Tracing mutations in an antibody against a streptococcal type VII secretion protein

The surface that the antibody covered on this Streptococcus type VII secretion protein ran along a helix, spreading onto a strand on one side and a polar loop on the other. All structures and effects on binding described here were computed, not measured.

Target sequence: MKIITVGIKWREQIYDLKLPTQVSFKRVKELICESFSMMNQELPSHFDLQVTNKSIVFYDDDQIADFPLGNGDQLEIVGRKK

Starting antibody Fv: VH: QVQLVQSGAEVKKPGSSVKVSCKASGGVLDIAPISWVRQAPGQGLEWMGWINLILDKINYAQKFQGRVIITADESSNTAYMELNSLKSEDTAVYYCAKPVLYKDPESGKWIVLTMGIWGQGTMVTVSS VL: DIVLTQTPLSLPVSLGDQASISCRSSQSLLHSNGNNYLHWYLQKPGQSPKLLIYKASNRFSGVPDRFSGSGSGTDFTLKISRVEAEDLGVYFCSQNVDADYTTFGAGTKLELK

A model of the two together, with the target as the first chain:
């Protein structure tokens, strides 16, 4: 399975995460949420991921491997409250 | 529906090692974070550690530091716990466990429970 | 390590009784994020533990409303309003207020008189 290392920004901190690419975007969000919860970092009830260094937009059923997301790319966890 | 299926029971001699496997099935969890817990006969639960390949982190309970090795293989969706220098006190059922995540449809709130789904357990007996 | 002390260790009941189990922690389980990282599990004979209550007071999916959890900080209680046969087994509290490790209480065996 192909793995990429990306930077994920949350609350002014950047975390280096190893993400699988043969999975859906929904699954990636689940893995991030599970991993942050194991660090007692409770993500917002509604969050999204934004790719901040490339013009890539994911829908939940998209496979990560189908997009030009790779090592060293930068994402940000964005809460959607209101 | 995700299931954790563990390797079969083992009988070991003191001083040897055991490696218990834990495979996630059901297609929902690739590279899932995994915790390991053991339970000696008639005793309570004892946490051994966890591995999180997403974070590239492993945490071990101090009691097992230096004797336990927790690993995971992404390609087979399988985690392993190896315990070295076995003693009779290591006779126990060994469990793997993973987080449970769901989204409440009314609130939209994600709920994460670090040890929400458990494997069936692997009995390891250490005797001469 | 954070020590969790459960009382009682054995709780004999009749079916239909109310049951109450205490879990006391040597340190506060209230995290700076506002959550109490105290959880309750039931282990029936020959089975893996099953989650009942997470973060002190929240029932996990499918757990009957006769189960309720309460408490904050160092003192926590699990209550069963009307004990049924499927509720028999050993109840464990656990904590993970520090992400680096987890500890468990010694367990409370709920059994018939």
């Amino acid at each position: 399975m192909k793995i990429i290392t990306v930077g994920i920004k949350w609350r002014e901190q950047i975390y280096d995460l190893k993400l699988p690419t043969q999975v859906s975007f929904k699954r990636v969000k689940e893995l991030i949420c599970e991993s942050f919860s194991m660090m007692n970092q409770e993500l917002p009830s509604h969050f999204d991921l934004q790719v901040t260094n490339k013009s890539i937009v994911f829908y939940d059923d998209d496979q990560i491997a189908d997009f030009p997301l790779g090592n060293g790319d930068q994402l940000e966890i964005v809460g959607r409250k209101k | 529906q995700v299931q954790l299926v563990q390797s079969g029971a083992e009988v070991k001699k003191p001083g040897s090692s055991v490696k218990v496997s834990c495979k996630a099935s059901g297609g929902v969890l690739d590279i899932a974070p995994i915790s390991w817990v053991r339970q000696a006969p008639g005793q309570g639960l004892e946490w051994m550690g966890w591995i999180n390949l997403i974070l590239d982190k492993i945490n071990y309970a101090q009691k097992f530091q230096g004797r336990v090795i927790i690993t995971a293989d992404e390609s087979s969706n399988t985690a392993y716990m190896e315990l070295n220098s076995l003693k009779s006190e290591d006779t126990a059922v060994y469990y793997c466990a993973k987080p449970v995540l769901y989204k409440d449809p009314e609130s939209g709130k994600w709920i994460v429970l670090t040890m929400g789904i458990w494997g069936q357990g692997t009995m390891v007996t250490v005797s001469s | 390590d954070i020590v969790l002390t459960q009382t009682p260790l054995s709780l004999p009941v009749s079916l239909g009784d109310q049951a109450s189990i205490s879990c006391r922690s040597s340190q506060s389980l209230l995290h700076s994020n506002g959550n109490n990282y105290l959880h309750w599990y039931l282990q029936k004979p020959g089975q893996s533990p099953k989650l009942l209550i997470y973060k002190a007071s929240n029932r996990f999916s499918g757990v009957p409303d006769r189960f309720s959890g309460s408490g904050s900080g160092t003192d926590f209680t699990l209550k069963i309003s009307r004990v049924e046969a499927e509720d028999l087994g050993v109840y464990f509290c656990s904590q993970n207020v520090d992400a680096d490790y987890t500890t468990f209480g010694a367990g409370t065996k709920l059994e018939l008189k």

HC and LC denote the heavy and light chains, each numbered sequentially rather than by an antibody scheme. At the start, the HC gripped the target helix around E34, S35 and M38, and HC I54 formed a backbone hydrogen bond with K18 on the target strand. The LC met the target loop at N40 and E42. Each design added mutations to the running best, initially this antibody.

Per the model, binding after HC W110L/G116A moved downward relative to the running best. In CDR-H3, leucine only grazed target S45, as tryptophan had, and position 116 had no stable contact before or after. Nearby, HC P99 lost its packing on target E34, and HC T114 on target M38. The loop may have sat less snugly on the helix, and the pair was dropped.

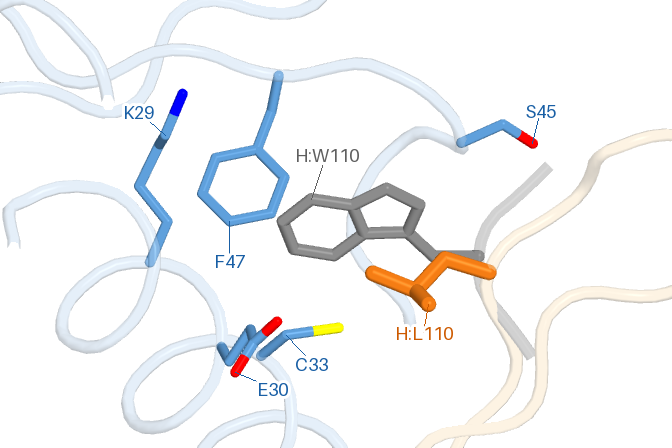
HC W110L beside target C33 and S45, with the old side chain in gray, the new one in orange and target residues in blue. Throughout, dashed lines are the polar contacts of just the one model drawn; the discussion ignores those that don't recur across predictions.

The predicted effect of HC W110L/LC A99G on target engagement was an improvement. This time HC L110 packed against target S45 and formed a backbone hydrogen bond with it. In CDR-L3, glycine gave up alanine's packing on target M39 and N40, while HC V28 and L29 reached target M1. Removing the methyl group may have let the antibody settle differently, though neither mutation was tested alone. This design became the running best.

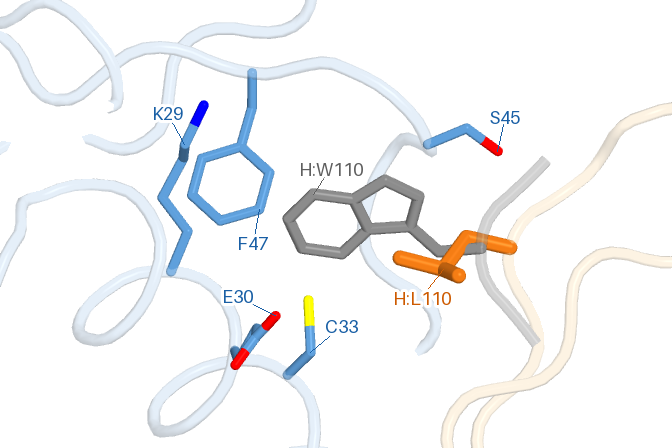
HC W110L with target E30, C33 and S45.

The HC P33V/K98P mutations were predicted to compromise affinity. Valine in CDR-H1 kept proline's contacts with target E34 and M38, but the uncharged proline at CDR-H3 position 98 could not maintain lysine's salt bridge to target E34. HC L29 also left target M1 and P20. The lost charge pair or a constrained backbone could have contributed, and the running best stayed.

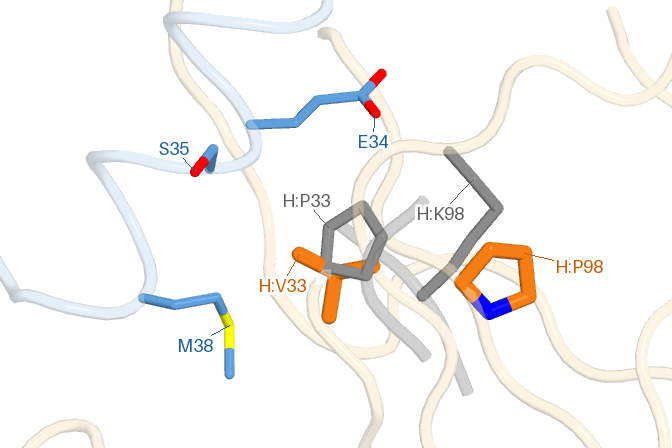
HC P33V/K98P with target E34, S35 and M38.

Modelled binding with HC V28I/LC N96D worsened. Isoleucine in CDR-H1 retained the packing on target M1 and V23 and the backbone hydrogen bond to target R27. Aspartate in CDR-L3 likewise kept the backbone bond to target N40. These unchanged contacts did not explain the decline.

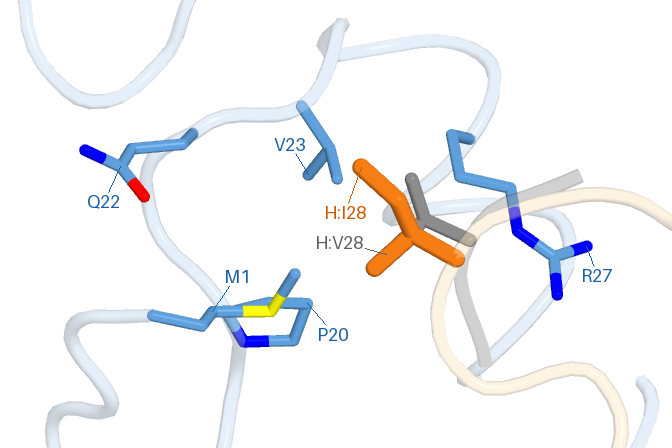
HC V28I with target M1, V23 and R27.

After LC H31P/V97L, computed binding fell below the running best. Proline in CDR-L1 removed a faint contact with target N40, while leucine preserved valine's backbone hydrogen bond to that residue. Further away, HC L110 lost its bond to target S45 and HC T114 came off target M38, suggesting that LC changes could disturb the seating of CDR-H3.

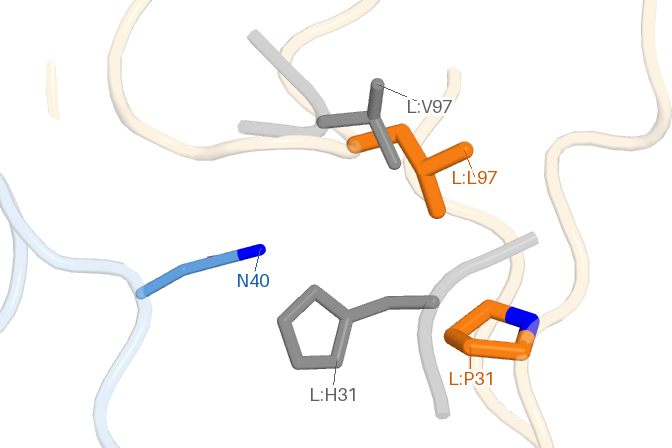
LC H31P/V97L with target N40.

For HC P99Y/LC N35T, the model indicated reduced target engagement. Proline in CDR-H3 had rested on target E34, whereas the larger tyrosine lay against target S37 and M38. Threonine in CDR-L1 lost a marginal contact with target E42. HC L110 also let go of target S45, so accommodating the aromatic ring may have displaced the loop.

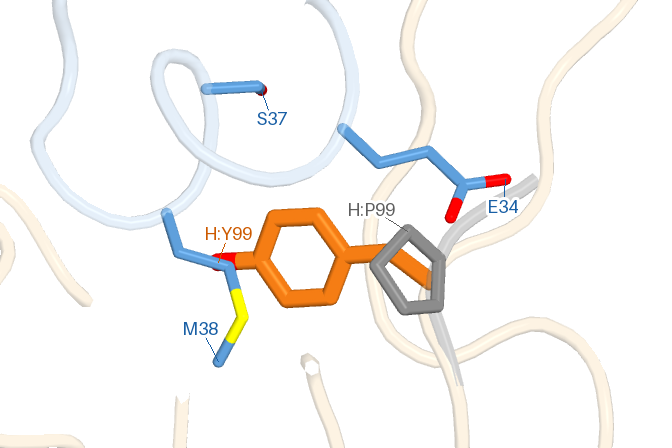
HC P99Y with target E34, S37 and M38.

The CDR-H2 mutations HC N52M/L55F lowered predicted affinity. Methionine spread over target S35, M38 and M39, and phenylalanine added target Y15 and F36 to leucine's contacts. However, methionine could not reproduce asparagine's hydrogen bonds to the side chain and backbone of target S35, and the HC K98 salt bridge disappeared. Broader hydrophobic contact apparently did not repay these losses.

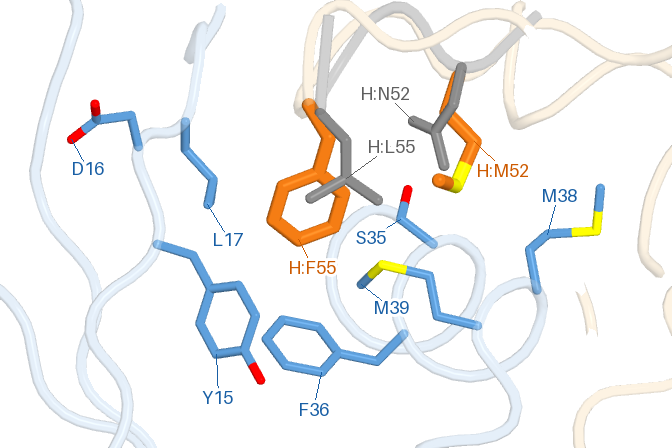
HC N52M/L55F with target Y15, L17, S35, F36, M38 and M39.

Binding with HC L55H/P99S was predicted to worsen sharply. Histidine reached the same target residues as phenylalanine had and added a hydrogen bond to target S35, but it brought a polar ring into largely hydrophobic surroundings. Serine kept only a trace of proline's contact with target E34, and CDR-H1 lost packing on target M1, P20 and V23. Either mutation could have been responsible.

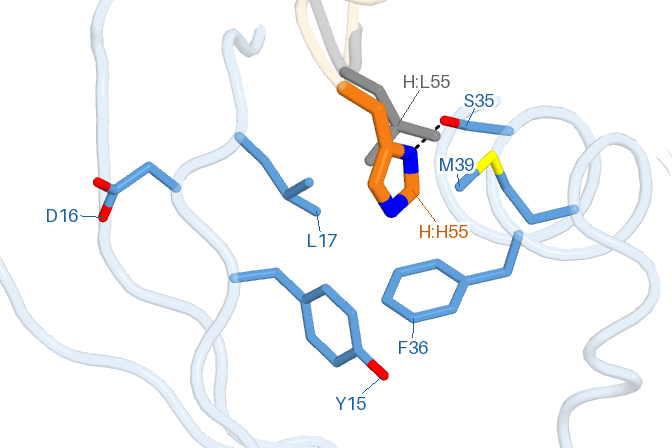
HC L55H with target Y15, L17, S35, F36 and M39.

According to the model, binding after HC P99E/LC D98N dropped far below the running best. Glutamate only brushed target E34, S37 and M38, while LC position 98 remained at the fringe of target N40. HC P33 lost its packing on target E34, and HC N52 on target S35. Replacing a compact ring with a negative charge near target E34 plausibly added repulsion to poorer fit.

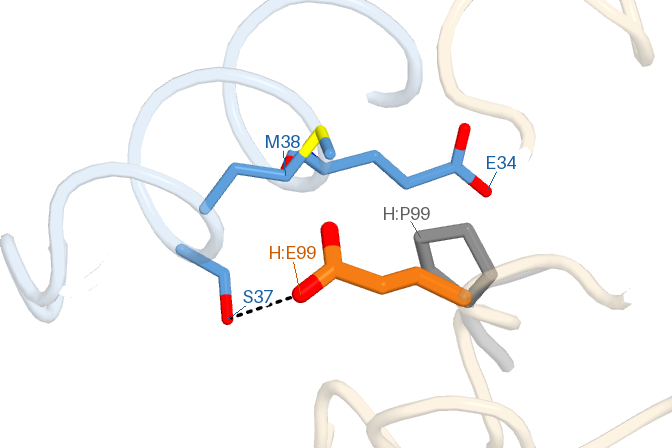
HC P99E with target E34, S37 and M38.

The computed effect of HC V28I/I54E was a large reduction in engagement. Glutamate in CDR-H2 kept the backbone bond to target K18 and gained a hydrogen bond to target S35, but lost isoleucine's packing on target L17. HC I28 shifted to target I3 and P20, giving up its bond to target R27. Placing a charge between target L17 and L31 was a likely cost, although V28I had also appeared in an earlier unfavorable pair.

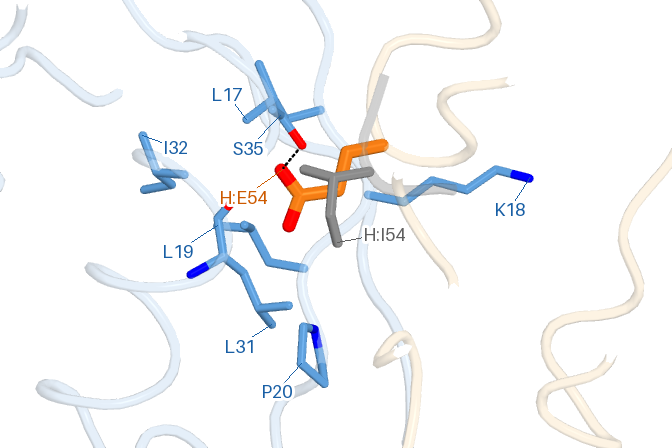
HC I54E with target L17, K18, L31 and S35.

The HC L29V/L101Y mutations severely compromised predicted affinity. Leucine at CDR-H1 position 29 had touched target M1, P20 and L31, and the shorter valine held none of them. Its neighbor HC V28 lost packing too. Tyrosine in CDR-H3 retained contact with target E30 and E34 and added a hydrogen bond to the E30 backbone, but the HC K98 salt bridge was lost. The shortened hydrophobic reach of CDR-H1 offered a plausible explanation.

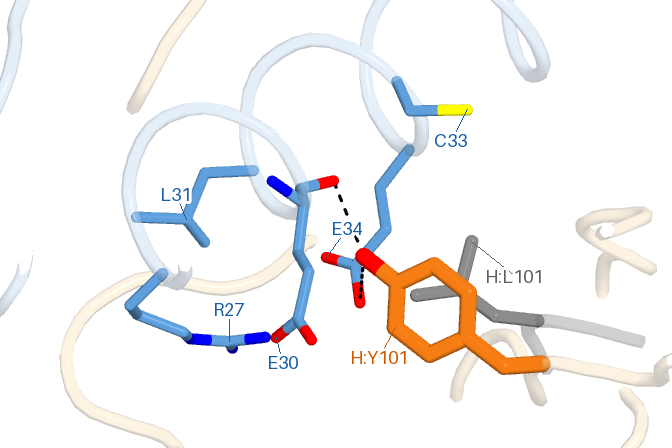
HC L101Y with target E30 and E34.

Modelled binding with HC Y102F/L113P improved. Neither CDR-H3 position made lasting contact with the target before or after, so the contacts gave no explanation. Proline restricts backbone motion and might have steadied the loop between HC V112 and T114, which both lay by the helix, but removal of the tyrosine hydroxyl could also have mattered. Both mutations were carried into the new running best.

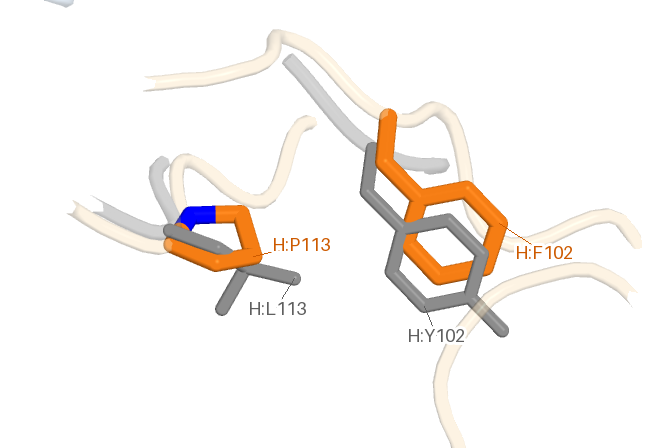
HC Y102F/L113P, with no target residue close enough to be drawn.

Per the model, binding after HC P33A moved upward. Alanine kept proline's packing on target M38 and released target E34. HC D30 no longer sat near the like charge of target E34, and HC V112 gained a backbone hydrogen bond to target S37. Meanwhile, HC N52 lost its bond to the target S35 backbone, and HC L55 left target L17. The smaller residue seemingly allowed a better overall fit. As the only mutation, it earned the credit and joined the running best.

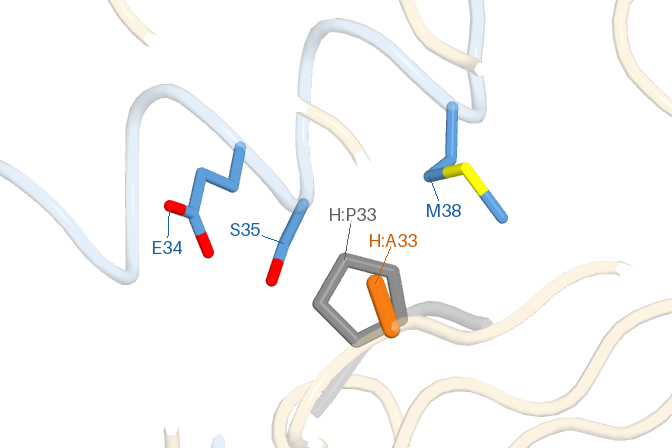
HC P33A with target E34, S35 and M38.

With HC P99F/LC Y54I, predicted engagement was reduced. Phenylalanine traded proline's contact with target E34 for target M38, and isoleucine in the LC framework lost a light touch on target S37. HC L101 came off target E34, and HC T114 off target S37 and M38. As with tyrosine, a bulky ring at HC position 99 may have unsettled its neighbors.

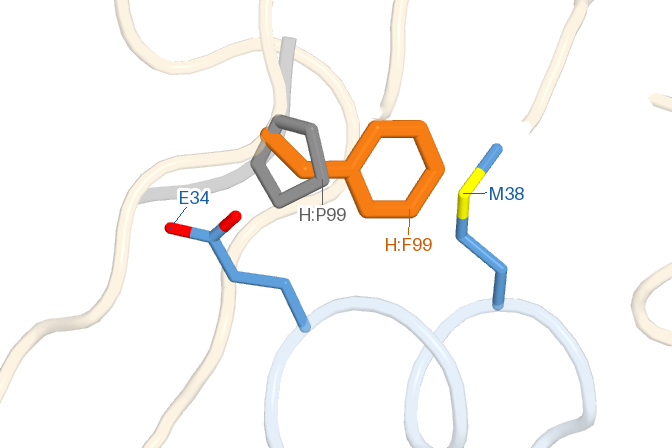
HC P99F with target E34 and M38.

The HC K98N/L110H mutations were predicted to leave affinity about the same. Asparagine gave up the salt bridge to target E34. Histidine lost leucine's packing on target C33, but kept the contacts with target S45 and added a hydrogen bond to its backbone. Either the changes offset each other or the salt bridge mattered less than it had seemed to. The running best was retained.

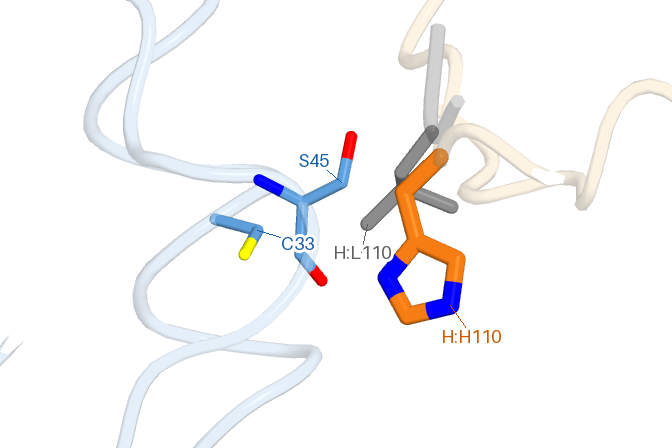
HC L110H with target C33 and S45.

The best design overall combined HC P33A/Y102F/W110L/L113P with LC A99G. It had a confidently modelled interface and was predicted to bind far better than the starting antibody.

Final antibody Fv: VH: QVQLVQSGAEVKKPGSSVKVSCKASGGVLDIAAISWVRQAPGQGLEWMGWINLILDKINYAQKFQGRVIITADESSNTAYMELNSLKSEDTAVYYCAKPVLFKDPESGKLIVPTMGIWGQGTMVTVSS VL: DIVLTQTPLSLPVSLGDQASISCRSSQSLLHSNGNNYLHWYLQKPGQSPKLLIYKASNRFSGVPDRFSGSGSGTDFTLKISRVEAEDLGVYFCSQNVDGDYTTFGAGTKLELK

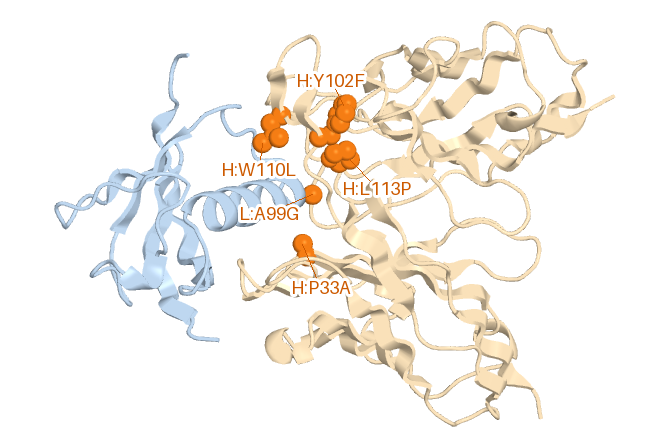
The final complex, with the target in pale blue, the antibody in pale orange and side chains that differ from the start as orange spheres.

For this target, the predictions favored a close fit around the helix, with a small alanine at HC 33 against target M38, proline at HC 99 against target E34, and HC N52 hydrogen bonding to target S35. Aliphatic side chains carried the flanks: HC V28 and L29 over target M1, P20, V23 and L31, HC I54 and L55 toward target L17, L31 and M39, and HC L101 and V112 along the helix. Backbone hydrogen bonds tied HC 54 to target K18, HC 110 to target S45, and LC 96 and 97 to target N40. Salt bridges joined HC D30, HC K98 and LC K55 to target R27, E34 and E42, respectively, though the K98 bridge appeared replaceable in one pairing.

The predictions disfavored designs that replaced HC P99, shortened HC L29, removed the polar side chain at HC 52, charged HC 54 or put a ring at HC 55, although each of these changes came with a second mutation. Larger side chains and extra hydrogen bonds were no guarantee of predicted gains. The favored designs instead trimmed side chains at the interface or altered CDR-H3 just outside it.